Biochemist: The target is a thiamine-binding protein domain-containing protein from Bacillota.

Target sequence: MANAVMAIQVLPEADSTKELLRLVDVAIAEIDAAGMSYEVGAFETTIEGDLDNLMKLLHRIQISVTDSGAPRISNYIKLSYAPAEHILTTDEKLAKYREVNNKNSHQIK

Starting minibinder: SLMALRQLANGTAYLKFLVNKGDNSPRAKKAYRALKRIIEEAKRQGVDPIAIQFGEDAVRAFEASQ

Computed backbone of the complex, before any changes:
């Protein structure tokens, strides 16, 4: 379940237009490979997921892009986080409720 | 401008990535339309013609995959 949304612009430093495009390719590949839902917009990429996984992805992007040759990388980031409440789905609640009633022989009105 | 170049680079990389994966979903069509608009704006702002050529190549690759 997603408890966070990260909007990111990845800004690699590059010596040429060709290098800039190649380094952006590296970042896109990392975002896709992370397996979270994402949408690439005109100005930023929005990624929805668990906060821990978003932070791991952010870290991997920095390392992968600089390992690929970017001497510096900057980022503009917006992050929203709402701690996950463990809210059961309706089916999960009903299954748990039926199990308790069967074991305890409670009468449900 | 630098902003237009960055938008062009991002849109080009993404559409190219989707084409290489064979992605023909609505998101790929959306990315295609967005990149065409980004290319037109980049031309108006005098962005490096090499970047524009890469963007146009990605657009052509998508069209050829249809």
């Amino acid at each position: 379940m997603a408890n966070a949304v990260m909007a990111i612009q990845v800004l690699p430093e590059a010596d040429s237009t060709k290098e800039l495009l190649r380094l952006v390719d590296v970042a896109i590949a990392e975002i896709d490979a992370a397996g979270m839902s994402y949408e690439v917009g005109a100005f930023e990429t929005t990624i929805e997921g668990d906060l821990d996984n978003l932070m791991k992805l952010l870290h991997r992007i920095q390392i992968s892009v600089t390992d690929s040759g970017a001497p510096r990388i900057s980022n503009y980031i917006k992050l929203s986080y709402a701690p996950a409440e463990h809210i059961l789905t309706t089916d999960e609640k009903l299954a748990k409720y039926r199990e308790v009633n069967n074991k305890n022989s409670h009468q449900i009105k | 401008s630098l902003m237009a170049l960055r938008q062009l680079a991002n849109g080009t990389a993404y559409l190219k990535f989707l084409v290489n994966k064979g992605d023909n979903s609505p998101r790929a069509k959306k990315a295609y339309r967005a990149l065409k608009r980004i290319i037109e704006e980049a031309k108006r702002q005098g962005v490096d013609p090499i970047a524009i050529q890469f963007g146009e190549d990605a657009v052509r690759a998508f069209e050829a995959s249809q």

Structural biologist: All structures and binding outcomes here are computer predictions, not measurements.

Biochemist: With the starting binder as our reference, is there gain, loss or no change from Q7R with A9Q?

Structural biologist: A large predicted loss. In the binder's first helix, Q7 hydrogen-bonds to the backbone of target A42 and rests against F43, while binder A9 faces target L20 and L21. The variant has no reliable placement. Glutamine may be too long and polar for those leucines, but either mutation could be responsible.

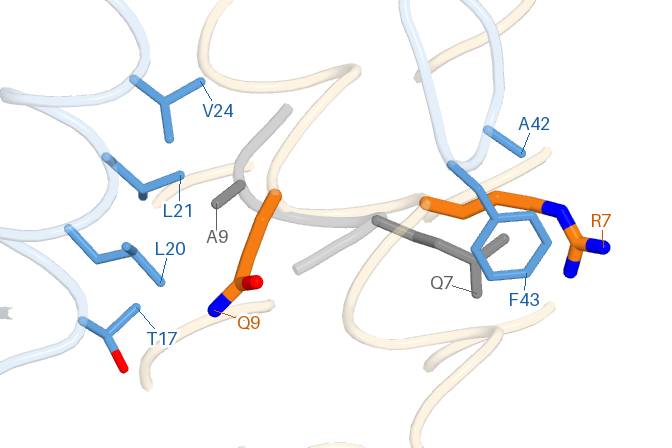
Q7R and A9Q near target L20, L21, A42 and F43, with old side chains gray, new ones orange and target residues blue. Only one of the repeated predictions is pictured each time, with dashes for its possible hydrogen bonds; some don't hold up in repeat predictions, and the text doesn't count them.

Biochemist: If the reference acquires Q7L and F17N, which way does binding move?

Structural biologist: It is predicted to stay about flat. Binder L7 still touches target A42 and F43, without the hydrogen bond. Binder position 17 trades contacts with target I28, A29 and D32 for a hydrogen bond to Y38. Losses and gains may cancel, and the reference stays.

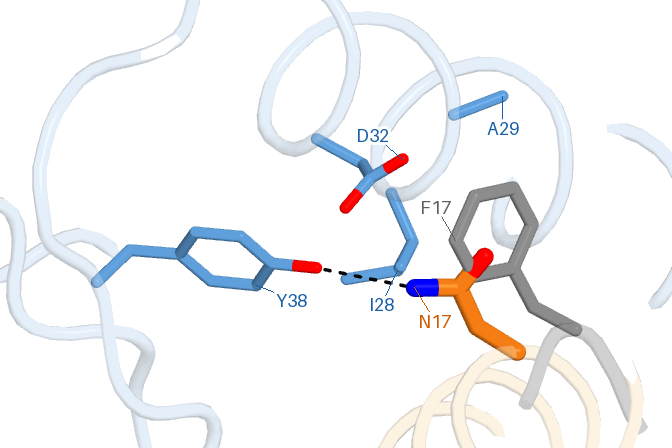
F17N beside target I28, A29, D32 and Y38.

Biochemist: What's the likely effect of Q7Y with T12V?

Structural biologist: A loss in predicted binding. Tyrosine puts a bulky ring where binder Q7 meets the target's A42 loop, whereas binder T12 only grazes target L21. That makes the tyrosine the more natural suspect, though the complex is too uncertain to tell.

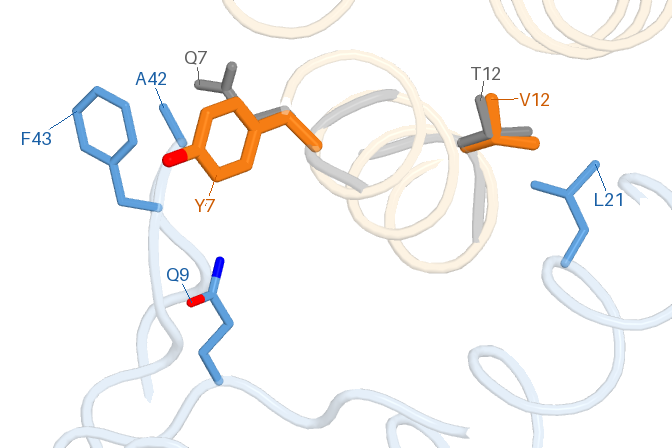
Q7Y and T12V with target Q9, L21, A42 and F43.

Biochemist: Can A13I with K16N be regarded as beneficial?

Structural biologist: No, it is predicted to be strongly detrimental. Binder A13 sits against V24 and D25 on a target helix, and binder K16 forms a salt bridge with that same aspartate. No dependable arrangement emerges. Branched isoleucine may crowd the helices, and asparagine lacks the charge for the bridge.

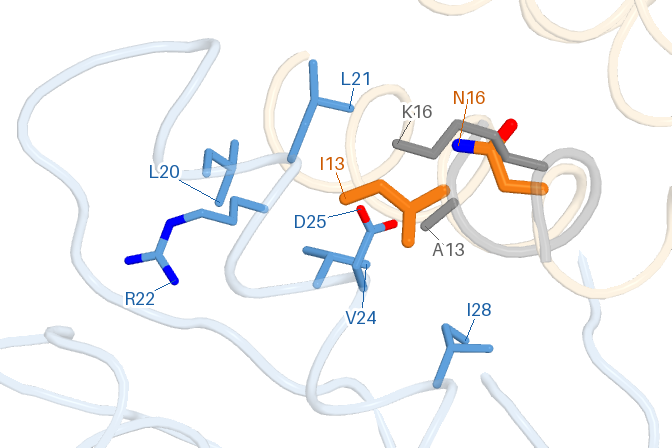
A13I and K16N laid onto the reference pose, near target V24, D25 and I28.

Biochemist: Would a variant with F17Y and I50A bind less well than the reference?

Structural biologist: Yes, less well by prediction. Tyrosine adds a hydroxyl to a ring lying against target I28, A29 and D32, where it may be hard to accommodate. Binder I50, in the third helix, only brushes target T17. The variant's position is unresolved, so the cause stays open.

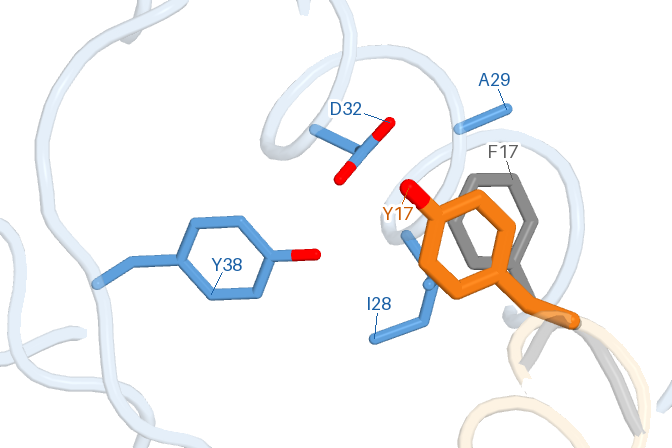
F17Y laid onto the reference pose, with target I28, A29, D32 and Y38.

Biochemist: Gain, loss or no change from F17Y with K21E?

Structural biologist: A large computed loss. Binder K21 forms a salt bridge with target D32, and glutamate would set like charges together. Repulsion could explain why this fares worse than the previous tyrosine variant, although there is no trustworthy structure to check.

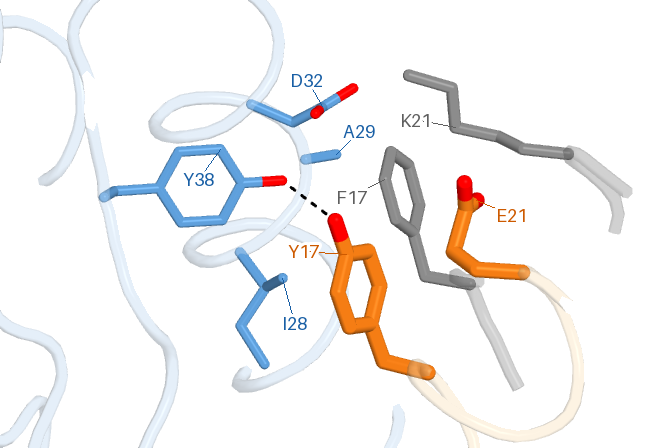
F17Y and K21E near target I28, A29, D32 and Y38.

Biochemist: Suppose the reference takes on K16N and K21R. Where does binding go?

Structural biologist: Downward, the prediction says. These binder lysines pair with target D25 and D32, respectively. Asparagine gives up the positive charge, while arginine keeps it in a different shape. The missing charge is a plausible cause, but the variant cannot be placed with confidence.

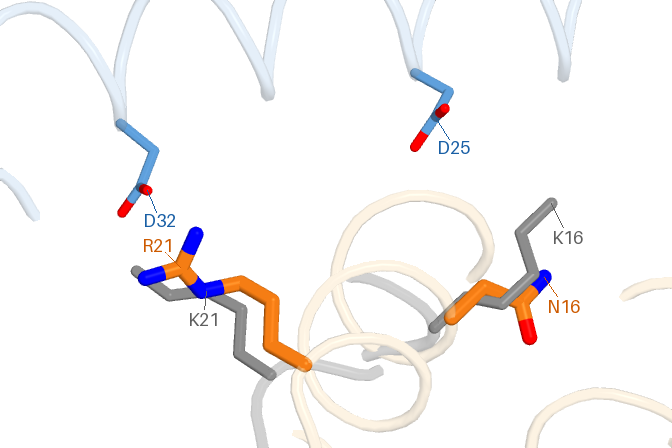
K16N and K21R with target D25 and D32.

Biochemist: What should we expect from R27Q with A58V?

Structural biologist: Weaker predicted binding. Binder R27, in the second helix, only skims target D32 and Y38, and binder A58 has no consistent partner on the target. The variant's placement is uncertain, and these contacts don't explain the loss.

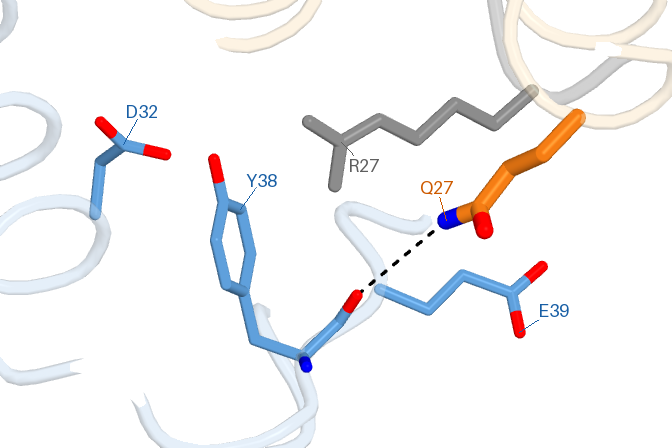
R27Q near target D32, Y38 and E39.

Biochemist: Does D48N alone help the binder engage the target?

Structural biologist: No, it is computed to be detrimental. D48, in a binder loop, hydrogen-bonds to target T17. Asparagine is similar in size and can also hydrogen-bond, yet no clear binding mode remains. I infer that the charged carboxylate matters here.

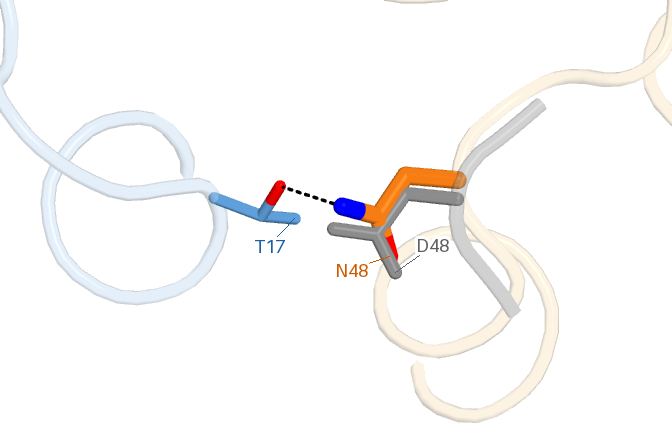
D48N beside target T17.

Biochemist: Would A13L with K30Y bind less well than the reference?

Structural biologist: Yes, the expected binding is far weaker. Leucine enlarges the small side chain facing target V24 and D25, and tyrosine cannot keep binder K30's salt bridge to target E39. Crowding and lost charge could both contribute, but the modelled complex is unreliable.

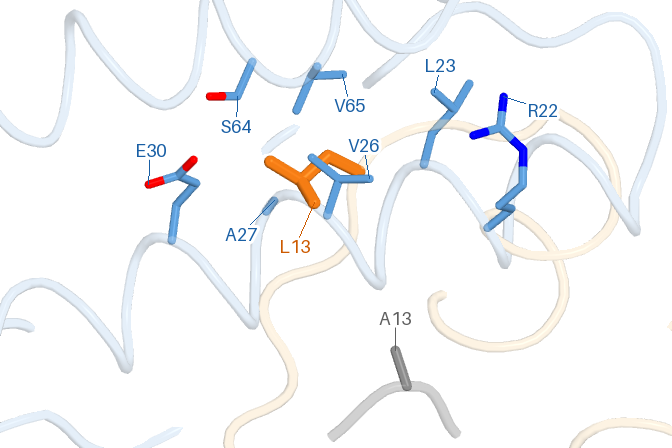
A13L laid onto the reference pose, with target R22, L23, V26, A27 and E30.

Biochemist: Is A9F with Y14F a gain, a loss or neither?

Structural biologist: A predicted loss. A9F puts a large ring where a methyl group meets target L20 and L21. Y14F removes the hydroxyl from a ring contacting target I28, Y38 and V40. Crowding at binder position 9 is plausible, though no settled structure shows it.

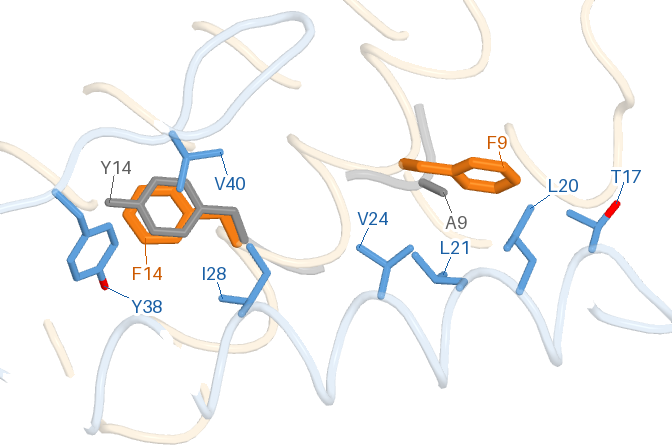
A9F and Y14F with target L20, L21, I28, Y38 and V40.

Biochemist: If we add Q7M and R27W to the reference, which way does binding move?

Structural biologist: Downward, by prediction. Methionine cannot reproduce binder Q7's hydrogen bond to target A42, and tryptophan adds bulk near target D32 and Y38. The variant's orientation is unclear. Since the Q7L variant tolerates losing that bond, its absence alone seems insufficient explanation.

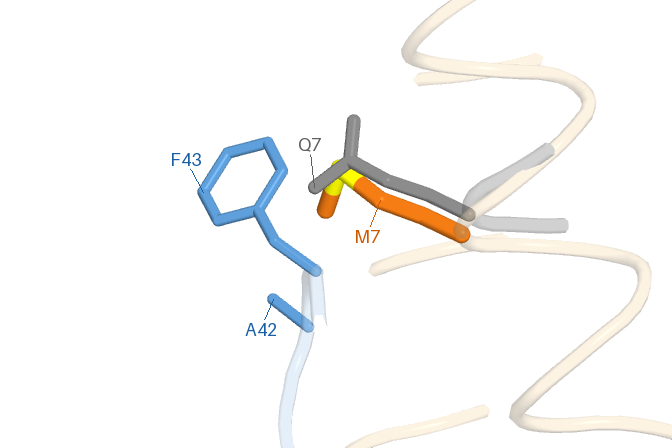
Q7M beside target A42 and F43.

Biochemist: What's the likely effect of A13H by itself?

Structural biologist: A large drop in predicted binding. Histidine needs much more room against target V24 and D25 than alanine, and no convincing complex forms. This isolates binder position 13 and agrees with the isoleucine and leucine variants: the helices probably approach too closely for a big side chain.

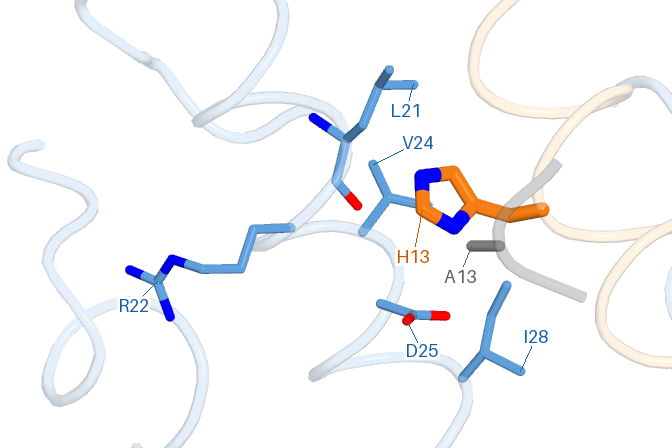
A13H among target L21, R22, V24, D25 and I28.

Biochemist: Can R6P be considered beneficial?

Structural biologist: No, it is predicted to be inconsequential. Proline touches target L11, as arginine does, so the charge appears dispensable. Proline often disrupts helices, but may be tolerated this near the beginning of one. The starting binder remains the reference.

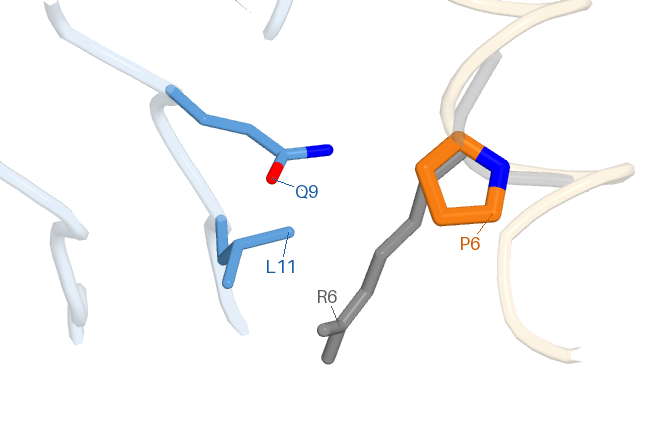
R6P near target Q9 and L11.

Biochemist: Would G11H with Y14F bind less well than the reference?

Structural biologist: No, it is predicted to bind far better, and becomes the new reference. Binder G11 has no lasting contact, whereas H11 lies against target V40 and hydrogen-bonds to the backbone of G41. Binder F14 keeps target Y38 and V40 but loses I28, which binder A13 now reaches. Binder R27 also settles against target Y38 and bonds to its backbone. Histidine's new contacts are an attractive explanation, but the mutations are not separated.

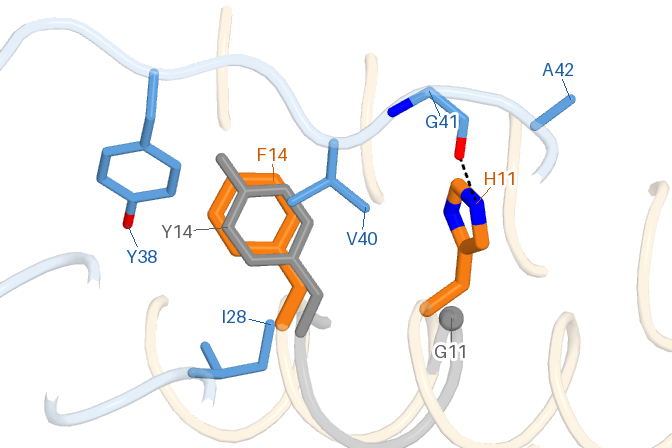
G11H and Y14F with target I28, Y38, V40, G41 and A42.

Biochemist: From that reference, gain, loss or no change with F17A and R27V?

Structural biologist: A computed loss. Binder A17 keeps contact with target D32 but no longer reaches A29. Binder V27 loses both the packing and the backbone hydrogen bond at target Y38. Either shortened side chain could account for the decline.

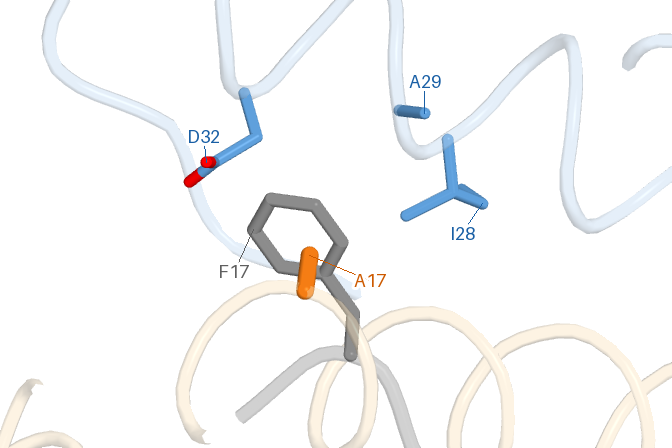
F17A beside target I28, A29 and D32.

Biochemist: And if the reference acquires only F17L, where does binding go?

Structural biologist: Sharply upward in the prediction, so L17 is carried forward. Binder F17 touches target A29 and D32, while leucine touches I28 and D32. The gain belongs to this mutation. Leucine probably fits this helix surface better than a rigid aromatic ring, while offering more nonpolar surface than alanine or asparagine.

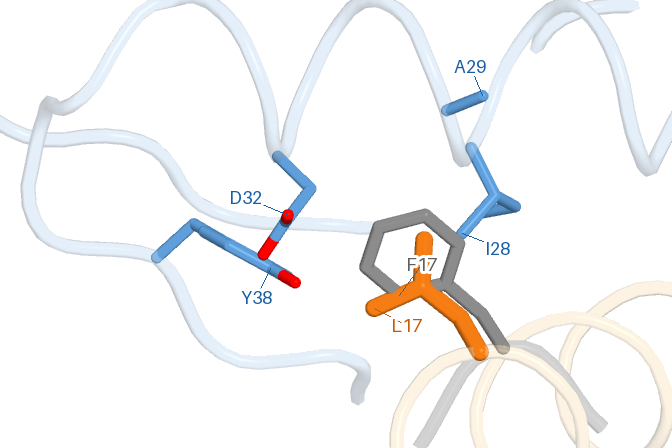
F17L with target I28, A29, D32 and Y38.

Biochemist: What's the likely effect of N10L with F54A?

Structural biologist: A gain in predicted binding, and both mutations join the reference. Binder N10 makes only glancing contacts, but L10 nestles against target V40, F43 and E44. Its neighbour H11 adds a hydrogen bond to the backbone of target A42. Meanwhile, F54A largely gives up contact with target L21. Better nonpolar packing by leucine may outweigh that, though neither mutation is assessed alone.

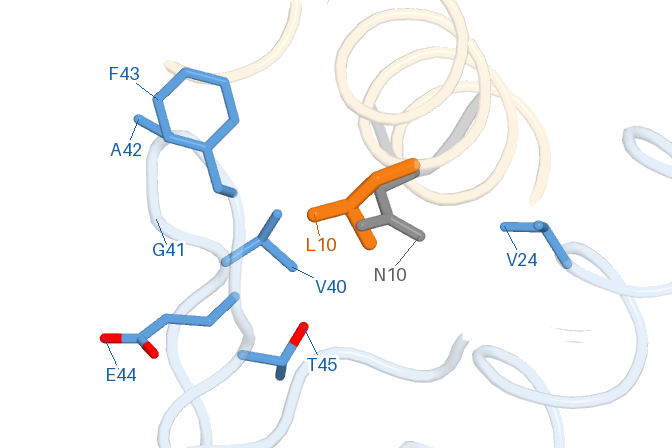
N10L among target V24, V40, F43 and E44.

Biochemist: Would H11G with L17F bind less well than this reference?

Structural biologist: Yes, far less well by prediction. Glycine loses histidine's contacts with target V40, G41 and A42. Nearby, binder M3, Q7 and L10 lose their respective links to target F43, A42 and V40, suggesting that histidine steadies this region. Binder F17 still touches target I28 and D32, so leucine's earlier advantage probably reflects shape more than which residues it reaches. Both reversions may contribute.

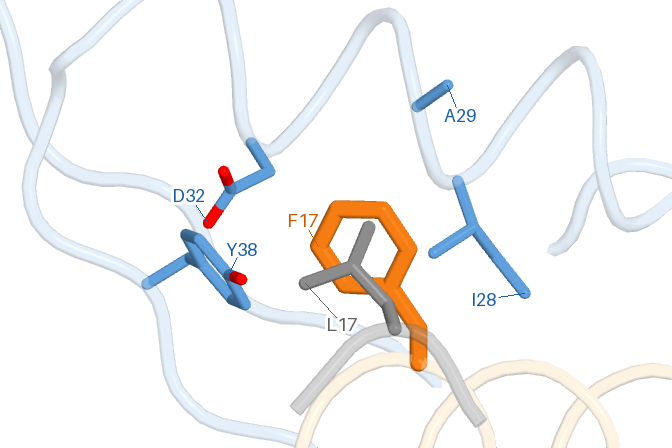
L17F near target I28, A29, D32 and Y38.

Biochemist: Which design comes out best overall?

Structural biologist: The one carrying N10L, G11H, Y14F, F17L and F54A. Its interface is confidently modelled, and its predicted binding is far better than the starting binder's.

Final sequence: SLMALRQLALHTAFLKLLVNKGDNSPRAKKAYRALKRIIEEAKRQGVDPIAIQAGEDAVRAFEASQ

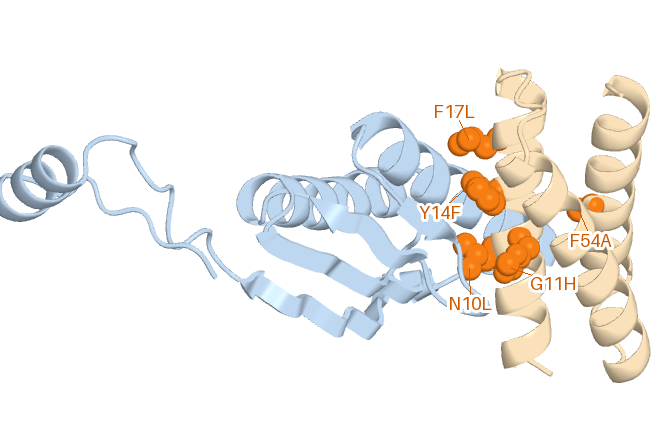
The whole final complex, with the target pale blue, the binder pale orange and side chains that differ from the start as orange spheres.

Biochemist: So what does this target want from a binder?

Structural biologist: The predictions favor a first helix with a closely fitted nonpolar face: binder L10 against target V40 and F43, binder F14 against target I28, Y38 and V40, and binder L17 against target I28. Of these, L17 has the most direct support. They also favor hydrogen bonds to the backbone of the target's G41 and A42 loop, supplied by binder H11 with help from Q7.

Around that face, they favor positive side chains at binder positions 16 and 21 opposite target D25 and D32, arginine at binder position 27 for target Y38, and aspartate at binder position 48 for target T17. Binder position 13 should stay small, and probably position 9 too. The things to avoid are bulk at those close approaches, an aromatic ring at binder position 17, and removing or reversing the charges that face the target's acidic helix.